The target was the phenylacetic acid degradation protein from a Gammaproteobacteria bacterium.

Target sequence: MTGTAMDVFKQDNYAAHLGLEIVEINEGSSLVKMPIRPFHLNGGGRVHGGALLSLADLALAAAAISRGDYGSAVSVQMNFMKGATEGTLWARGIELSSGRSIRHYQVSVEDDNQTLIGSFQGTVYLMQNPDKLLNKSQQKK

Starting binder sequence: MELIVLNGSYTTEDGDKVFVNATLFYDDDEWKAFFLVYAVNEDGKYAYAYKEETIPDEENPRKEFLEKVEKFAKKAAKEVLEAIR

Predicted structure:
């Protein structure tokens, strides 16, 4: 996927269905919000872990695409700290390290009081050139 | 591409939670490790520390990685736990 970071958001139908809103995209960082709606809630009346994960994933994607490169998350992990039931959740993504092909991101999901709801880490693999994607020596590592 | 990911967690006697995340990967023609430690208290205040470094033992990068994870996790946990108090 190429284009500006906002063009990436316009094409993300899943994020649109979840009501995720990109607030800010800067080089290597992002802010995304999710106003909590009834369809986000699990059977216990708290925001579904999958919704929290999806919110953090968009923040990761927004921070990563801000650099203009092709990339995919190859590993993600999320720790869920506290349940949420109402208000707005805020995901702040930041690039913590980058090299030629591998970048690492941290996303902190907070409520309106800046209480940590969840913490997310993602590792992104960059595809710099389609011809280089077929390099067999790189695939074996 | 090879990517090894480790993560773990524990709770301190004060009730703070500590999370350790580490990756071993090959990039920039060398083995590298990325380390992250974060802590959160019961009020949701949090802090984290991270580091990336080259792993020079190309014959056994996994052994070197595991040793460095332990060293970084101990040092960084001390710092981040202090930061949330």

All structures and binding effects described here were computed and would have to be confirmed by experiment.

## Variant 1: D29Q, F34L, E52S

Together, D29Q, F34L and E52S lowered predicted affinity, so the starting binder remained the working design. The loop mutation D29Q removed a salt bridge to target R100. On strand 3, L34 kept the phenylalanine's contacts with target L96 and H104 but not S97, and on strand 4, S52 lost the glutamate's hydrogen bond to that serine. The missing polar interactions were a plausible cause.

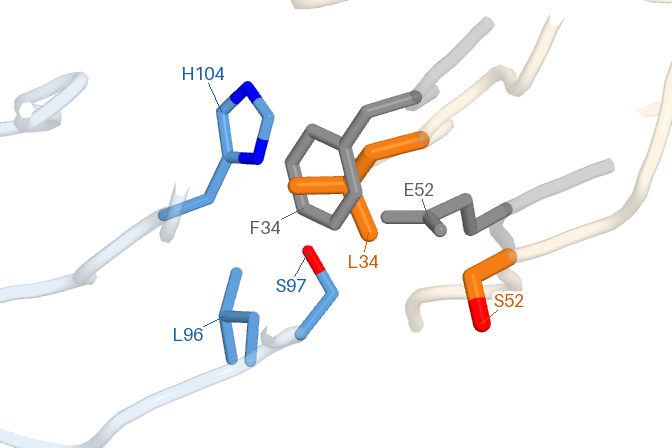
F34L and E52S near target L96, S97 and H104, with old side chains in gray, new ones in orange and target residues in blue. Each close-up shows one of several predicted models, with close polar atoms joined by dashes; the text follows the consensus of the predictions, so the two can differ.

## Variant 2: F25Y, F34L, A73G

The combination of F25Y, F34L and A73G was predicted to be beneficial and became the working design. On strand 2, Y25 lay against target I102 and H104 as F25 had, while helix position 73 made no lasting target contact. With the smaller L34, binder L36 replaced binder Y48 against target L96, and binder Y38 gained a hydrogen bond to target Q106.

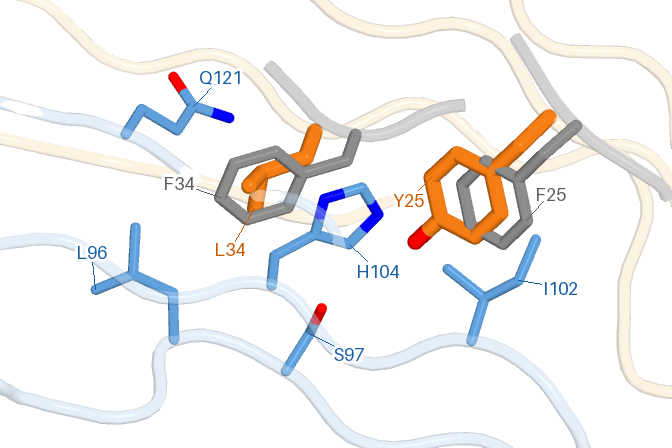
F34L and F25Y among target L96, S97, I102, H104 and Q121.

## Variant 3: L34F

The reversion L34F came out behind in the prediction and was dropped. Phenylalanine regained contact with target S97, but binder L36 left target L96 and binder Y38 lost its hydrogen bond to target Q106. This comparison isolated a benefit of leucine, whose smaller side chain probably let its neighbors fit the target better.

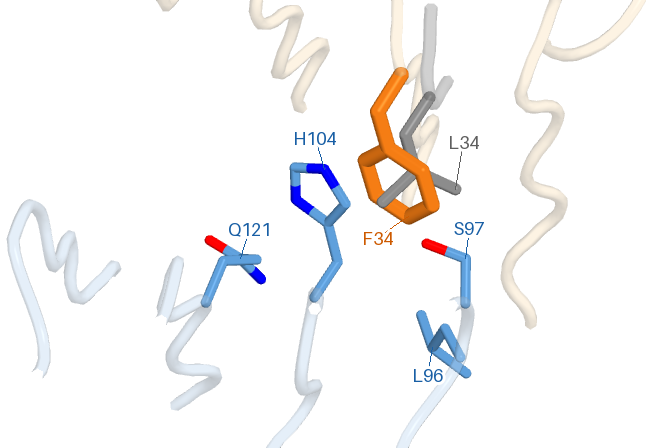
L34F beside target L96, S97, H104 and Q121.

## Variant 4: V5S, D27Q, D43E

With V5S, D27Q and D43E, computed binding went down sharply, and none was kept. Binder positions 5 and 43 only grazed the target before and after. D27, on strand 2, had hydrogen-bonded to the backbone of target R100, S101 and I102. Q27 lost the link to R100, as did binder D28 and D29, suggesting that the longer, uncharged side chain unsettled the whole turn.

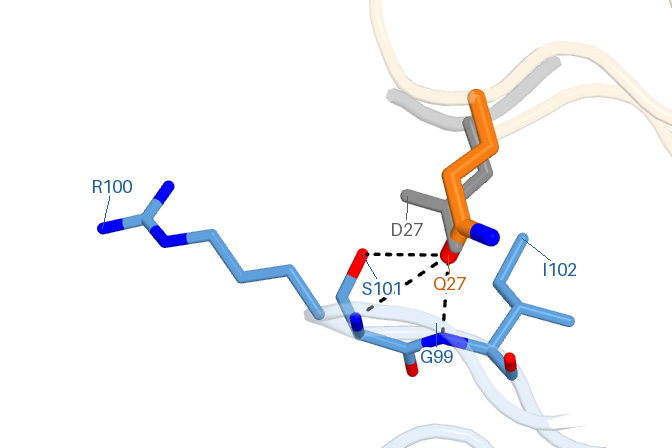
D27Q next to target G99, R100, S101 and I102.

## Variant 5: D27Y, Y38W

Pairing D27Y with Y38W was computed to be strongly unfavorable, leaving the working design unchanged. Y27 hydrogen-bonded to target S101 but lacked the aspartate's backbone bonds, and binder D28 and D29 again released target R100. On strand 3, W38 preserved the tyrosine's packing without its hydrogen bonds to target Q106 and S108. Either site could have contributed.

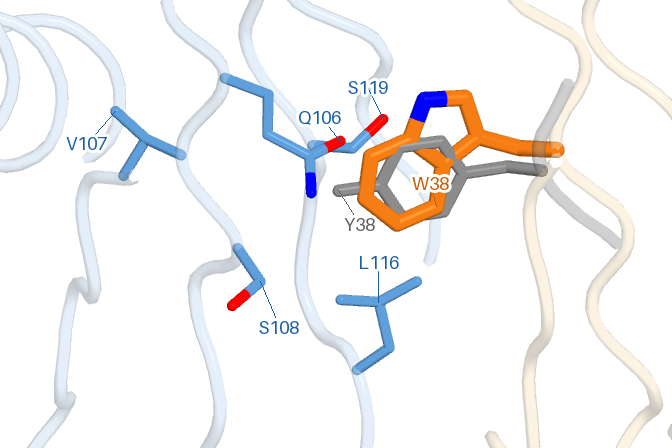
Y38W against target Q106, V107, S108, L116 and S119.

## Variant 6: N41Q, E42K

N41Q with E42K was predicted to be neutral and was not carried forward. At the end of strand 3, N41 had brushed target K82, and the loop residue E42 had formed a backbone hydrogen bond with it. Both contacts disappeared, as did the backbone bond between binder G44 and target L116, so this edge apparently contributed little.

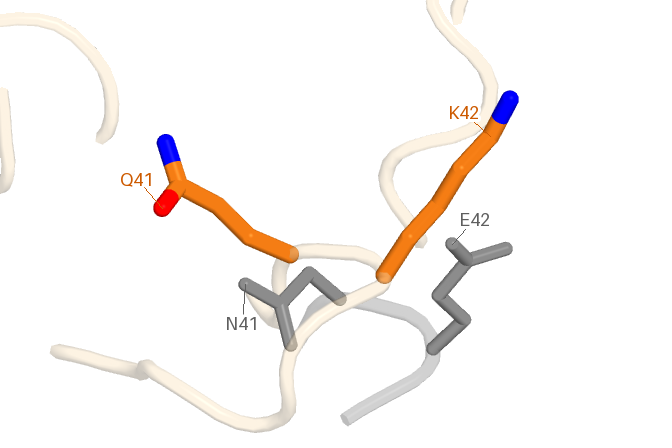
N41Q and E42K, with no target residue near enough to be drawn.

## Variant 7: L34S, E52D

After L34S and E52D, predicted affinity decreased steeply, and the pair was discarded. S34 still touched target H104 but no longer L96, while the shorter D52 lost the hydrogen bond to target S97. Serine was probably too small and polar to cover the target leucine, although its effect was not separated from that of E52D.

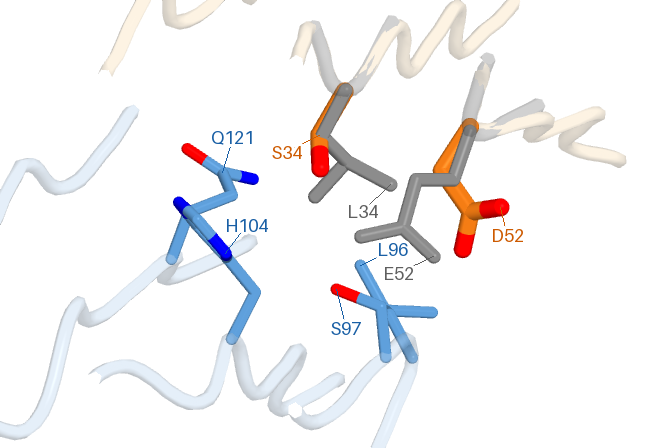
L34S and E52D near target L96, S97, H104 and Q121.

## Variant 8: L36V, Y38L

The strand 3 mutations L36V and Y38L came out ahead in the prediction, and both entered the working design. L36 had rested on target L96 and Q121, which V36 only skimmed. L38 kept contact with target L116 but gave up the tyrosine's hydrogen bonds to target Q106 and S108. These losses did not explain the gain; smaller side chains may have relieved crowding between the sheets.

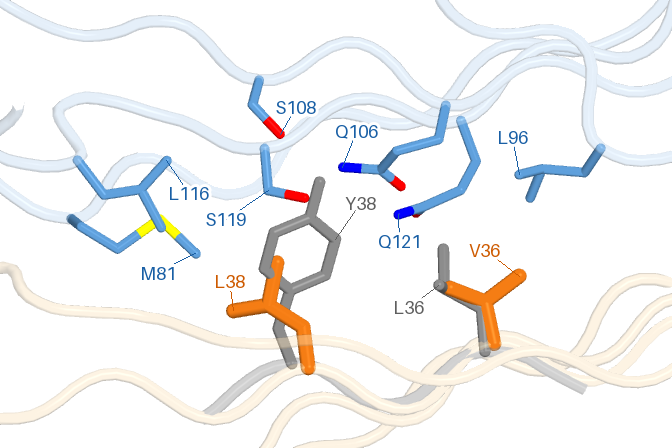
L36V and Y38L facing target M81, L96, Q106, S108, L116, S119 and Q121.

## Variant 9: D28A, D29Y, L34Y

The set D28A, D29Y and L34Y was predicted to be highly deleterious and was rejected. Replacing the loop aspartates removed both a hydrogen bond to the backbone of target R100 and the salt bridge to its side chain. Y34 contacted target L96, S97 and H104 much as phenylalanine had, and may have shared that ring's disadvantage.

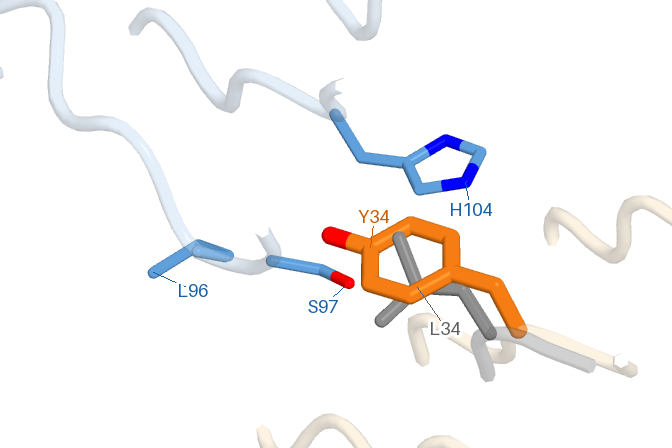
L34Y alongside target L96, S97 and H104.

## Variant 10: M1L

M1L left computed binding essentially unchanged, and methionine was retained. Either side chain at the binder's N-terminus nestled against target V74 and Y125, consistent with a hydrophobic patch that accepts nonpolar residues of similar size.

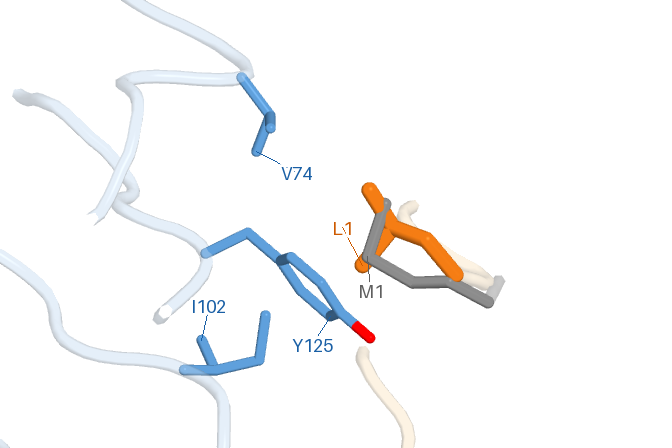
M1L beside target V74, I102 and Y125.

## Variant 11: T23E, Y46H, Y50H

T23E, Y46H and Y50H were jointly computed to be unfavorable and were set aside. On strand 2, E23 traded packing against target H104 for hydrogen bonds to target H104 and T123. On strand 4, H46 kept its hydrogen bond to target E110 but no longer packed against it or target S108, and H50 still met target L96. Reduced packing, or the cost of burying a charge, may have outweighed the new bonds.

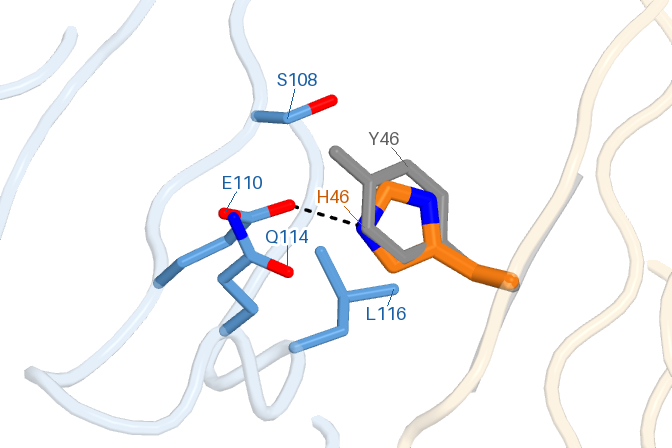
Y46H near target S108, E110, Q114 and L116.

## Variant 12: D27E, D28Y, Y50E

Introducing D27E, D28Y and Y50E caused a large drop in predicted affinity, so the working design stood. E27 retained a backbone hydrogen bond only to target R100, Y28 leaned on that arginine without bonding to it, and binder D29 lost its salt bridge. E50 also placed a charge against nonpolar target L96, where a ring had been. Both the altered turn and this mismatch were plausible causes.

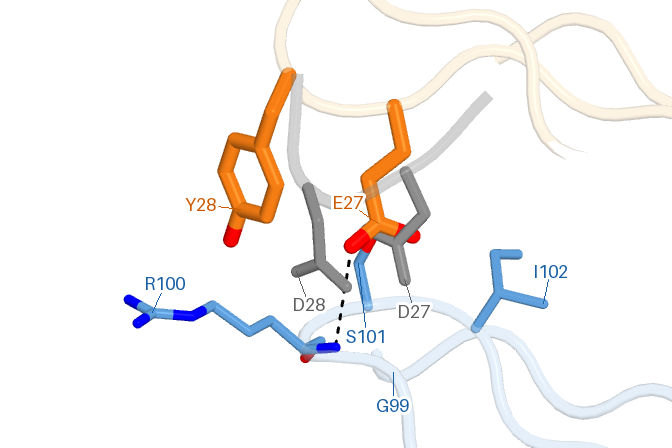
D27E and D28Y at target G99, R100, S101 and I102.

## Variant 13: F19I

With F19I alone, predicted affinity increased, and the mutation joined the working design. On strand 2, isoleucine touched target N79 and M81 just as phenylalanine had. Around it, binder V5 reached target Q77, binder K17 reached target M81, and binder N21 hydrogen-bonded to target Q121. Removing the ring probably allowed this part of the sheet to settle closer.

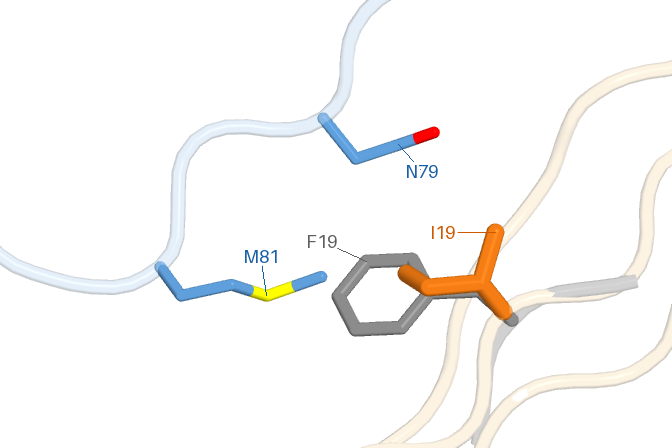
F19I against target N79 and M81.

## Variant 14: E52K

The charge reversal E52K was predicted to be neutral and was not adopted. Glutamate had rested against target S97, and lysine hydrogen-bonded to it instead. A serine hydroxyl can both donate and accept hydrogen bonds, which may explain why either charge was tolerated.

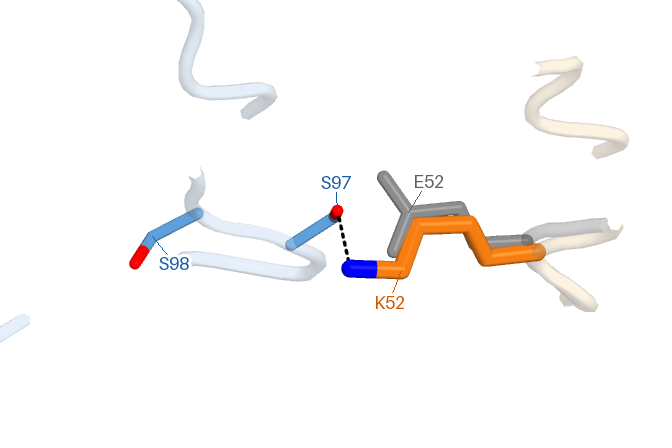
E52K next to target S97 and S98.

## Variant 15: Y25R, Y46W

Y25R with Y46W came out far behind in the prediction, and both tyrosines stayed. R25 maintained contact with target I102 and H104 and added hydrogen bonds to target S97 and H104, while W46 reproduced the contacts of Y46. Binder K17 and Y48 lost contact with target M81 and Q106, respectively, but this hardly explained so large a decline. Burying the arginine's charge or accommodating the larger ring may have been costly.

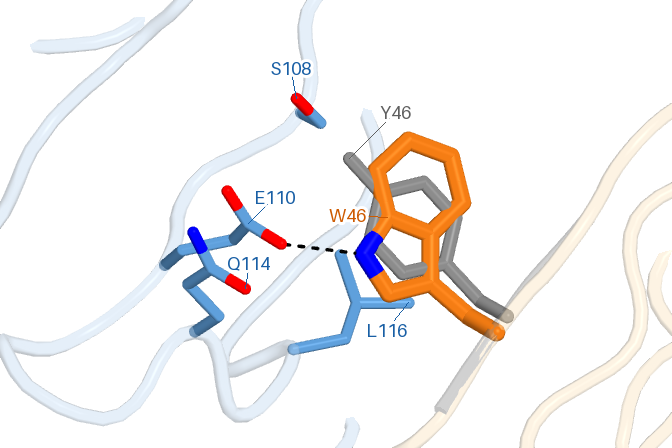
Y46W among target S108, E110, Q114 and L116.

## Variant 16: K17E

K17E made no appreciable difference to computed binding, and lysine was kept. Both residues at this strand 2 position lay against target M81, suggesting a contact that depended on their methylene groups more than their charge.

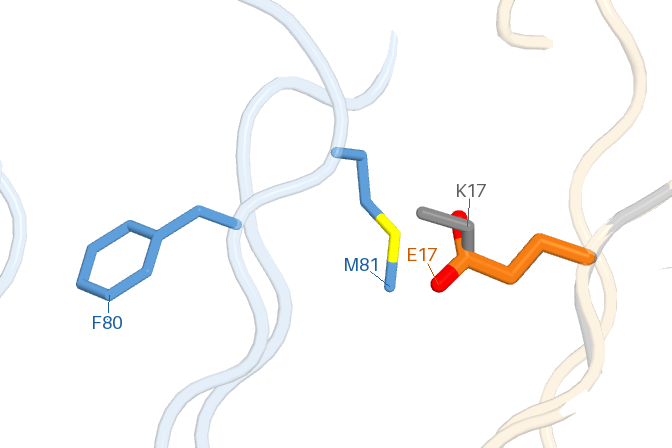
K17E beside target F80 and M81.

## Variant 17: K17I, D27E, V40I

K17I, D27E and V40I together were predicted to be strongly deleterious and were not retained. I17 lost contact with target M81, whereas I40 on strand 3 preserved the valine's contacts with target M81 and L116. E27 no longer bonded to the backbone of target I102. The salt bridge to target R100 shifted from binder D29 to D28, which lost its backbone hydrogen bond. One extra methylene may thus have distorted the turn despite the conserved charge.

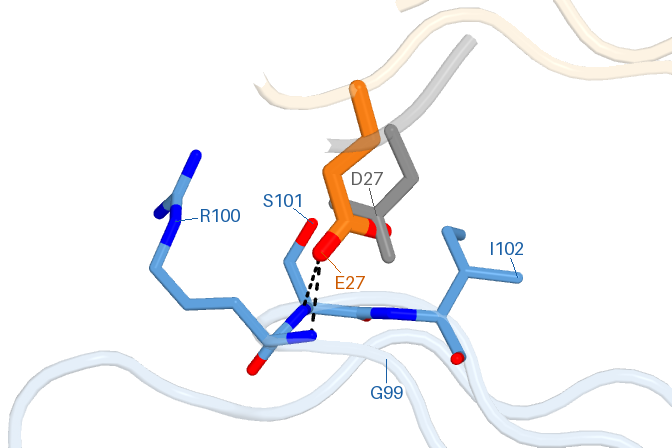
D27E near target G99, R100, S101 and I102.

## The resulting design

The best design was variant 13, which carried F19I, F25Y, F34L, L36V, Y38L and A73G. It came out far ahead of the starting binder in the prediction, with a confidently modelled interface.

Final binder sequence: MELIVLNGSYTTEDGDKVIVNATLYYDDDEWKALFVVLAVNEDGKYAYAYKEETIPDEENPRKEFLEKVEKFGKKAAKEVLEAIR

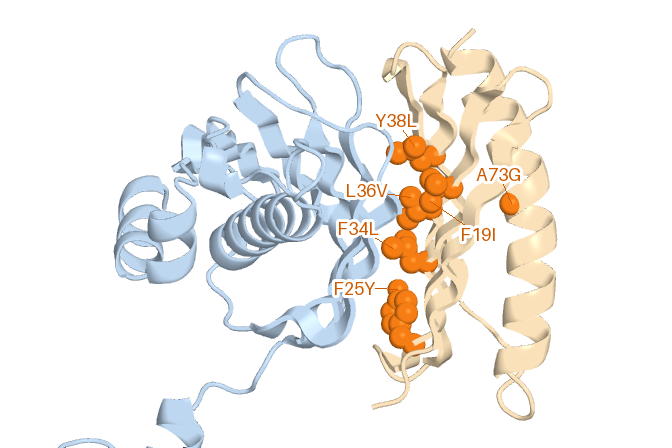
The final complex, with the target in pale blue, the binder in pale orange and side chains that differ from the start as orange spheres.

The predictions favored a binder sheet laid across the target's strands, with an aspartate-rich turn gripping target G99 to I102. Binder D27 and D28 bonded to the target backbone, and D29 paired with target R100. Every variant that altered this turn fared worse, although each also carried other mutations.

Across the binder sheet, the predictions preferred compact aliphatic side chains to rings at several positions: I19 against target N79 and M81, L34 against target L96 and H104, and, tested as a pair, V36 and L38 against target Q121 and L116. Tyrosines were best retained at binder position 25, facing target I102 and H104, at 46, facing target E110 and L116, and at 50, facing target L96. Binder positions 17 and 52 accepted either charge, and position 1 accepted leucine.

The models argued against an aromatic ring at binder position 34 and, on the weaker evidence of combined mutations, against serine there, longer residues at 27, shorter ones at 52, and charges at 23, 25 or 50. Extra hydrogen bonds did not guarantee higher predicted affinity, which appeared to depend more on how well each side chain fitted.